Researcher: The target is a four helix bundle protein from a Deltaproteobacteria bacterium, possibly one domain of it: MIKGFIAYDLALELHHKAEALELKHHVKDQLTRATLSVALNLAEGSGKPSHPEKRRFYAIAFGSIREVQAIFQLMRIQDKKLIDKADHVAACLYRLVYKPAA

The starting minibinder is: DKIVEFIDKLYKNQPEKVKKSVIKQVKKMNLFKNFDINDIKQLQAAFLLIYGLFIKEMVKVLDAEDFTAEDFKKIEKKFDKELKKVLQ

Structure prediction before any mutation:
Amino acid sequence: MIKGFIAYDLALELHHKAEALELKHHVKDQLTRATLSVALNLAEGSGKPSHPEKRRFYAIAFGSIREVQAIFQLMRIQDKKLIDKADHVAACLYRLVYKPAA
Amino acid sequence: DKIVEFIDKLYKNQPEKVKKSVIKQVKKMNLFKNFDINDIKQLQAAFLLIYGLFIKEMVKVLDAEDFTAEDFKKIEKKFDKELKKVLQ
């Protein structure tokens, strides 16, 4: 069973909300690539058999969520629920990188 | 370009390929026009973005089997140390 998929569900929801944002084309393109990267790397890592293999993908996802958070700050996104969702995903990824076993 | 100077300082001891790739991506996004290092919100956003891009580039350089929790911690500690130096 794939435990920790709450992070994946949050990441996917974050991606769909990011796709709905009205932003300049190049900014939105970077943002949605980053949010998709978070979700896809969570899914990829969850399917790996070992912690070192999982950690590589979770670290990529963590780098991508930091990009999302930065873009939200720079674009002055004021949707608190959206910001909190990104923060929640980041917290989950941090724990997955350091403590991947529940 | 103040954001490029910030990245140069932060990455002075990192692989040049990684630094160049991060600089190229940051310039392409064009999110730091009139970057002010004394504006804490801009600085925090720059750190977040640059750190995120650095992690992704470093994972490309390292084999998956070589990226340990200790590697991640070392990267975090190094960025925090360099950020503190830049902030004085």
């Amino acid at each position: 069973m794939i435990k920790g998929f709450i992070a994946y569900d949050l990441a996917l929801e974050l991606h769909h909300k990011a796709e709905a944002l009205e932003l300049k084309h190049h900014v939105k393109d970077q943002l949605t690539r980053a949010t998709l990267s978070v979700a896809l790397n969570l899914a990829e890592g969850s399917g790996k058999p070992s912690h070192p293999e999982k950690r590589r993908f979770y670290a990529i996802a963590f780098g991508s969520i930091r990009e999302v958070q930065a873009i939200f700050q720079l674009m002055r996104i004021q949707d608190k629920k959206l910001i909190d969702k990104a923060d929640h995903v980041a917290a989950c990824l941090y724990r997955l990188v350091y403590k991947p076993a529940a | 370009d103040k954001i490029v100077e910030f990245i140069d300082k932060l990455y002075k001891n990192q692989p040049e390929k990684v630094k160049k790739s991060v600089i190229k991506q940051v310039k392409k996004m064009n999110l730091f026009k009139n970057f002010d290092i004394n504006d804490i919100k801009q600085l925090q956003a720059a750190f977040l973005l640059i750190y995120g891009l650095f992690i992704k580039e470093m994972v490309k350089v390292l084999d998956a089997e070589d990226f340990t929790a200790e590697d991640f911690k070392k990267i975090e500690k190094k960025f925090d140390k360099e950020l503190k130096k830049v902030l004085q």

Modeller: Every structure here is a model of the binder with its target, so the binding outcomes are predictions rather than measurements.

Researcher: What does L49A, in the binder's third helix, do?

Modeller: It gives a predicted loss, so the starting design remains the baseline. The leucine packs against target E67, whereas alanine only grazes target R66 and A70. Binder E76 picks up a salt bridge to target R66 and a hydrogen bond to target Y94, but these apparently cannot make up for the shorter side chain.

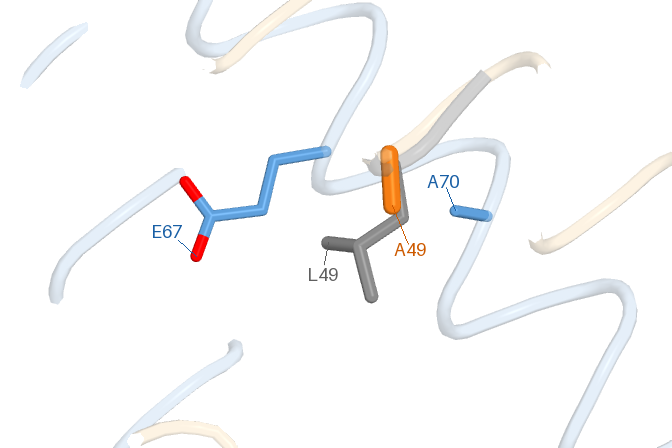
L49A beside target E67 and A70, with the old side chain in gray, the new one in orange and target residues in blue. Dashes in these pictures mark polar contacts in a single prediction; the description keeps to bonds found in a majority of the models.

Researcher: And K41W, earlier in that helix?

Modeller: It scores about level with the baseline and is not kept. The lysine hardly reaches target Q73, while tryptophan lies against it and forms hydrogen bonds involving the backbone. There seems to be room for a large ring, but the added contact brings no predicted benefit.

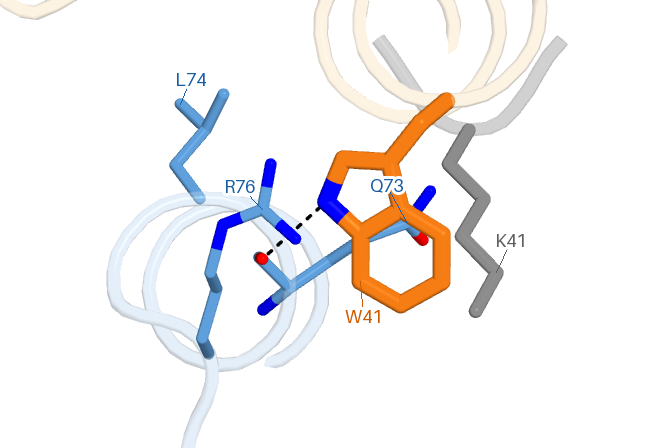
K41W with target Q73, L74 and R76.

Researcher: What about A45S, one helical turn along?

Modeller: The prediction is essentially unchanged, and alanine stays. It nestles against target Q73 and L74; serine keeps the L74 contact and hydrogen-bonds to Q73. Elsewhere, binder K56 loses its hydrogen bond to target S64. A small side chain seems acceptable here with or without a hydroxyl.

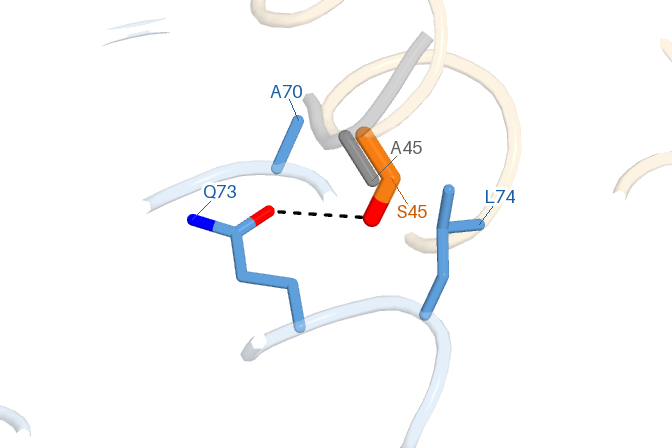
A45S with target A70, Q73 and L74.

Researcher: How does F72N fare, in the fourth helix?

Modeller: That swap is computed to be unfavorable and is dropped. The phenylalanine sits against target F62, V97 and Y98, a hydrophobic, largely aromatic patch. Asparagine still meets V97 and Y98 and adds a backbone hydrogen bond to Y98, but no longer packs on F62. A small polar group probably covers this patch less well than a ring.

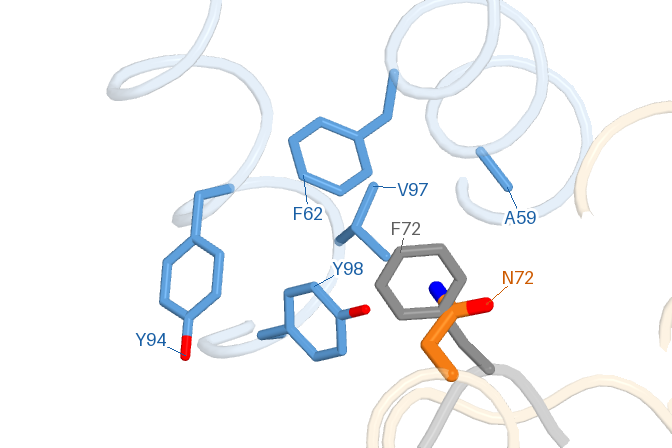
F72N with target A59, F62, Y94, V97 and Y98.

Researcher: Suppose D8E in the first helix is combined with K41N and Y51H in the third.

Modeller: Together they bring a predicted gain, and this variant becomes the baseline. Binder N41 hydrogen-bonds to target Q73, including its backbone, and packs against Q73 and R76, where lysine made only glancing contact. Binder H51 just brushes target F62 and R66, giving up the tyrosine's packing on R66. Position 8 has no lasting target contact either way. The asparagine is the most visible addition, but the gain cannot be assigned to any one swap.

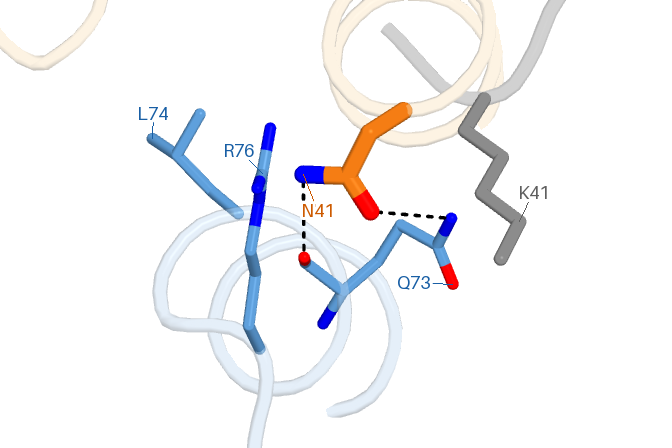
K41N with target Q73, L74 and R76.

Researcher: What happens with H51V, K56F and V59I, all in the third helix?

Modeller: The variant scores far below the baseline, and none of the swaps is carried forward. Binder K56 has a salt bridge to target E67, a hydrogen bond to S64 and packing on I60 and G63; phenylalanine keeps only the I60 contact. Binder V59 packs on target R56 and I60, with a backbone hydrogen bond to R56, whereas isoleucine rests on A59 instead. Valine at 51 has no steady contact. Removing the charge pair is a plausible cause, though it is not isolated.

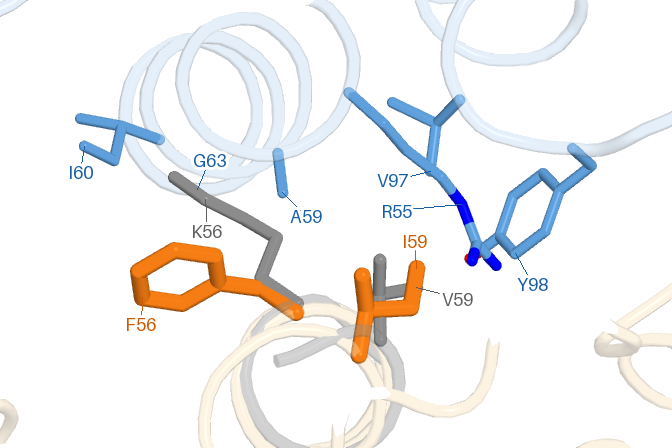
K56F and V59I, with the old binder laid onto the new pose, near target R55, A59, I60, G63, V97 and Y98.

Researcher: And L62F, in the loop after that helix?

Modeller: There is no real predicted change, so leucine is retained. Neither side chain stays in contact with the target, and the ring adds nothing evident to the interface.

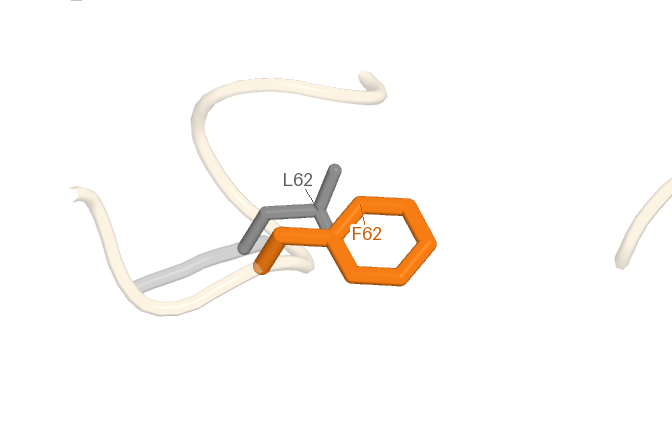
L62F, with no target residue close enough to be drawn.

Researcher: What does F67M do, further along the loop?

Modeller: The result is a predicted loss, and the baseline stands. Binder F67 packs against target R55 and A59 and makes a backbone hydrogen bond to R55. Methionine preserves that bond but loses the packing, and binder F72 loses its contact with target F62. A flat, rigid ring may both suit the arginine side chain and help position the neighboring phenylalanine.

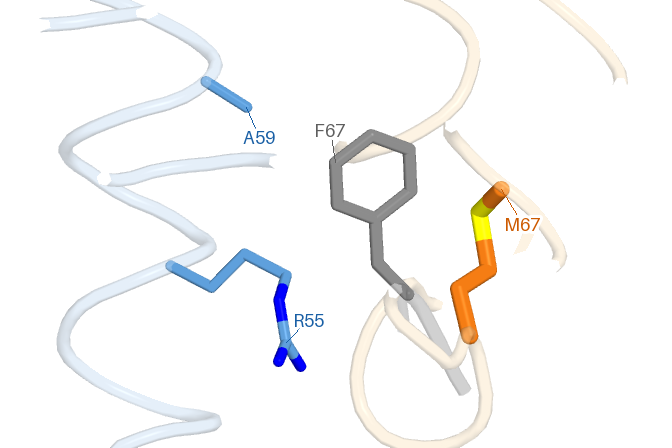
F67M with target R55 and A59.

Researcher: How about F47I, back in the third helix?

Modeller: It is computed to be favorable and joins the baseline. Neither residue has a steady contact with the target, so the contacts do not explain the gain. An effect on the binder's own packing is possible, but that is conjecture.

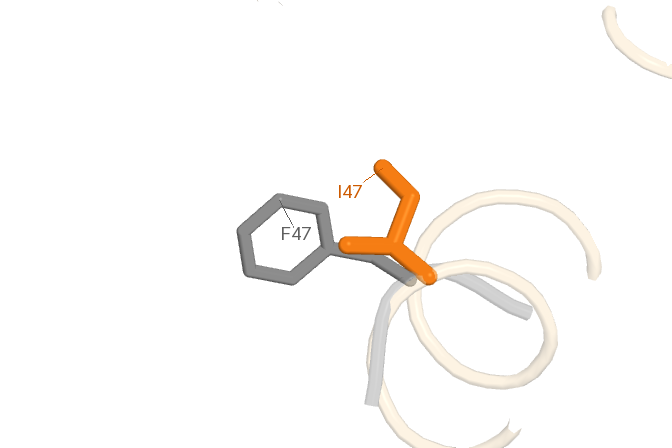
F47I, with no target residue near enough to show.

Researcher: What comes of L48R and V59S in that helix, together with E65R in the loop?

Modeller: A large predicted loss, so all are discarded. Binder L48 lies on target Q69 and A70. Arginine keeps Q69 and hydrogen-bonds to Q73, but puts a positive charge near target R66. Serine at 59 retains the backbone hydrogen bond to target R56 while losing the valine's packing on R56 and I60. Binder K56 also loses its contacts with target G63 and S64, and position 65 makes no steady contact before or after. Charge repulsion and lost packing could both contribute.

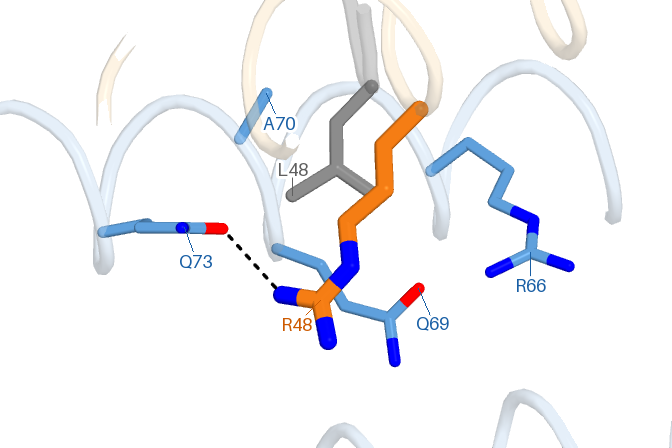
L48R with target R66, Q69, A70 and Q73.

Researcher: What if binder position 41 changes again, with N41L?

Modeller: The computed outcome is about the same, and asparagine stays. Leucine still packs against target Q73 and R76 but lacks the hydrogen bonds to Q73. Those bonds therefore look dispensable, which is further reason not to credit them with the earlier combined gain.

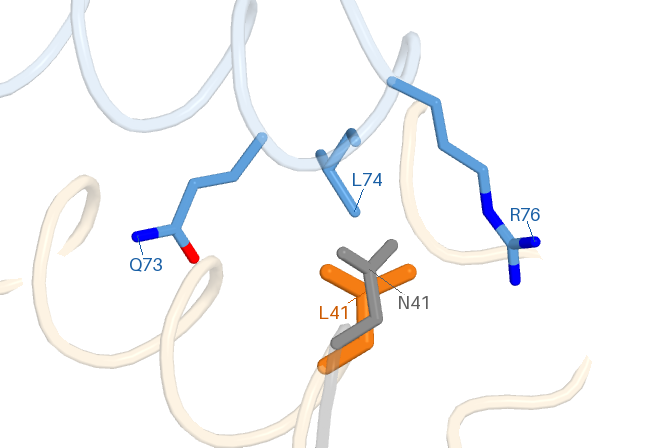
N41L with target Q73, L74 and R76.

Researcher: And I55V, in the third helix?

Modeller: It scores on a par with the baseline and is not adopted. Isoleucine packs against target F62 and G63, while the shorter valine contacts A59. Either branched hydrophobic residue appears able to settle against this stretch of target helix.

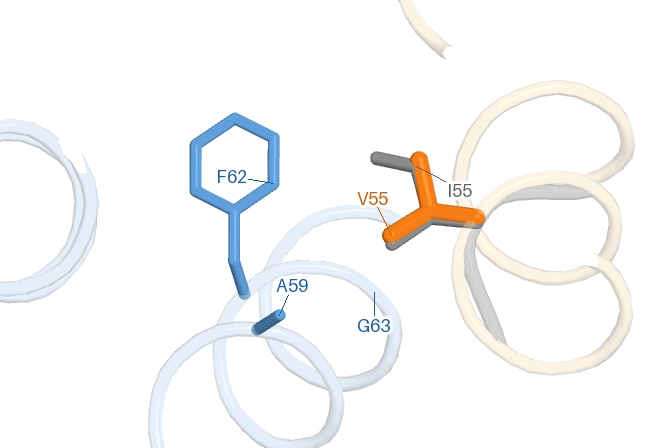
I55V with target A59, F62 and G63.

Researcher: How does L48Q do alone?

Modeller: It is predicted to be neutral, so leucine remains. Glutamine preserves the packing on target Q69 and A70 and extends it to R66, while binder H51 gains a hydrogen bond to R66. An uncharged side chain of roughly leucine's size seems sufficient, even a polar one.

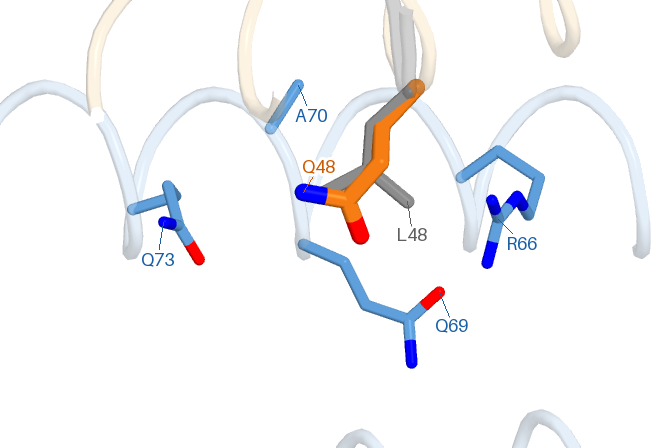
L48Q with target R66, Q69, A70 and Q73.

Researcher: What about F67Y in the loop?

Modeller: That scores below the baseline and is set aside. In the baseline, binder F67 packs against target R55, R56 and A59, with its backbone hydrogen bond to R55. Tyrosine only skims P52 and R55, and binder F72 again loses target F62. Being aromatic is evidently not enough; the added hydroxyl may keep the ring from sitting where phenylalanine does.

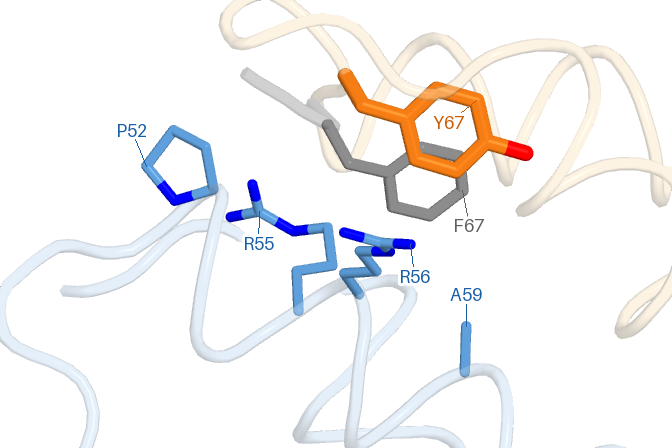
F67Y with target P52, R55, R56 and A59.

Researcher: Take L31F and D39S, both between the second and third helices, with K73L in the fourth.

Modeller: The combination is computed to be unfavorable, leaving the baseline as it is. Binder L31 lightly touches target H26, V27, I71 and L74, whereas phenylalanine packs on L74. Serine at 39 gives up the aspartate's faint contact with target R76, and leucine at 73 adds target Y94 to the lysine's contact with Y98. Meanwhile, binder M29, F32 and L53 lose their packing on target Q30, L74 and E67, respectively. The new contacts may come at the expense of existing ones, but no single swap can be blamed.

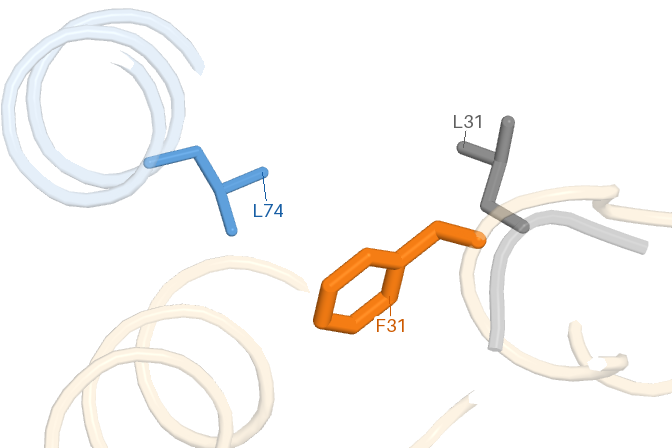
L31F near target L74, with the old binder laid onto the new pose.

Researcher: And L48W, in the third helix?

Modeller: It produces a predicted loss and is not kept. Tryptophan spans target R66, Q69, A70 and Q73, more than leucine covers. Yet binder I55 loses target G63, binder D66 loses target P52, and binder F67 loses its backbone hydrogen bond to target R55. Since glutamine is tolerated, the likely trouble is bulk that disturbs the fit farther along.

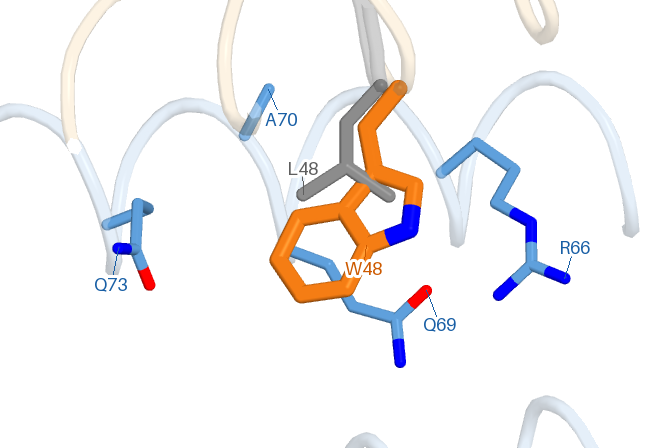
L48W with target R66, Q69, A70 and Q73.

Researcher: What do L31I, I55Y and F72M do together?

Modeller: They score far below the baseline, and none is retained. Isoleucine at 31 packs on target L74 in place of the leucine's light contacts. Tyrosine at 55 reaches target A59, F62 and V97 but leaves G63. Methionine at 72 holds only target Y98, losing the phenylalanine's packing on A59, F62 and V97, and binder K56 loses its hydrogen bond to target S64. The tyrosine apparently cannot stand in for the missing ring. That agrees with F72N, although the other swaps may share responsibility.

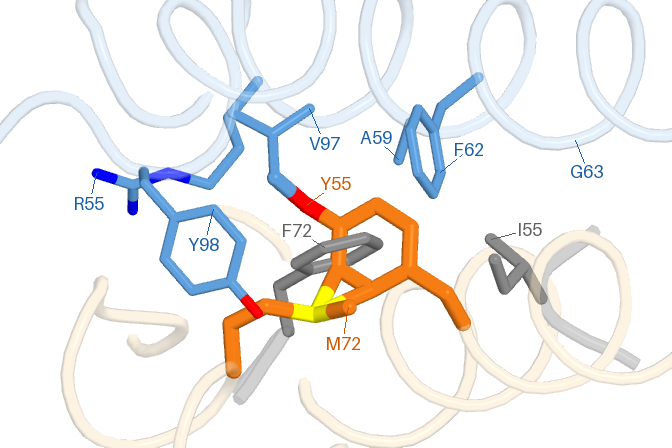
I55Y and F72M with target R55, A59, F62, G63, V97 and Y98.

Researcher: How does Y11L fare, in the first helix?

Modeller: It scores above the baseline and is carried forward. Neither tyrosine nor leucine makes lasting contact with the target, so the interface offers no explanation. Leucine might suit the binder's helix or its internal packing better.

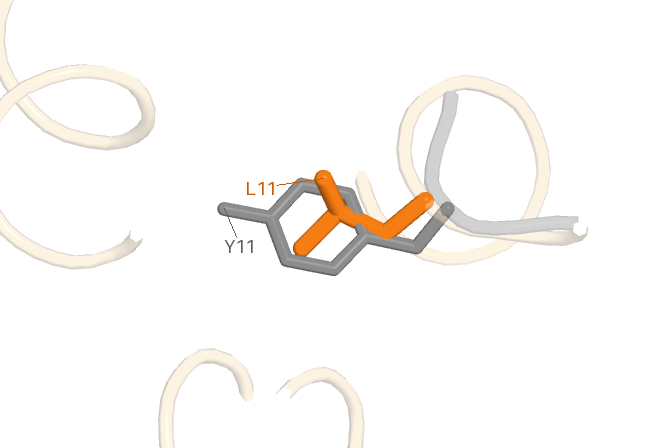
Y11L, with no target residue within drawing range.

Researcher: And A45M, H51Y and G52T, all in the third helix?

Modeller: The predicted loss is large, and the baseline is unchanged. Binder A45 sits against target Q73 and L74, H51 grazes R66, and G52 grazes G63 and R66. The variant has no reliable modelled placement, so its new contacts cannot be described. Enlarging the small residues at 45 and 52 might hold the helices apart, while tyrosine at 51 was already accommodated in the starting design. The individual effects remain unresolved.

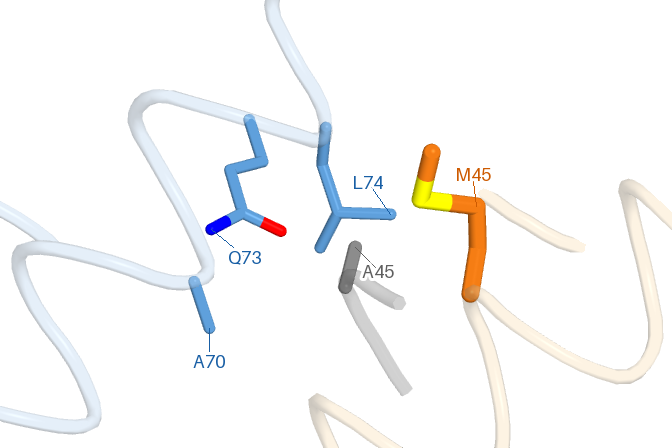
A45M with target A70, Q73 and L74.

Researcher: Which design comes out best overall?

Modeller: The one carrying D8E, Y11L, K41N, F47I and Y51H. It scores far above the starting design, and its interface is modelled with confidence. Its sequence is: DKIVEFIEKLLKNQPEKVKKSVIKQVKKMNLFKNFDINDINQLQAAILLIHGLFIKEMVKVLDAEDFTAEDFKKIEKKFDKELKKVLQ

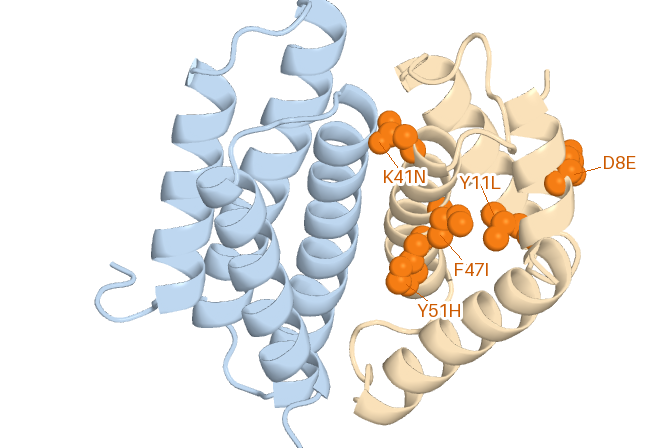
The whole final complex, with the target in pale blue, the binder in pale orange and side chains that differ from the start as orange spheres.

Researcher: So what does this target want from a binder?

Modeller: The predictions favor a binder helix lying closely along the target surface from R56 to L74, with a phenylalanine from the following loop and another from the next helix. Binder F67 rests on target R55, R56 and A59, and binder F72 covers target A59, F62, V97 and Y98. Every variant replacing either ring scores lower.

Along the helix, they favor a small residue at binder 45, a medium-sized uncharged one at 48, leucine over alanine at 49, and isoleucine or valine at 55. Binder K56, paired with target E67, and binder V59, against target R56 and I60, look worth preserving, though they change only in combinations. Binder 41 accepts varied side chains. The gains from I47 and L11 suggest that positions outside the interface matter too.

The predictions argue against bulk at binder 48 and, less certainly, against a positive charge near target R66 or larger residues at binder 45 and 52. Extra contacts at one position are a poor guide when the fit elsewhere suffers.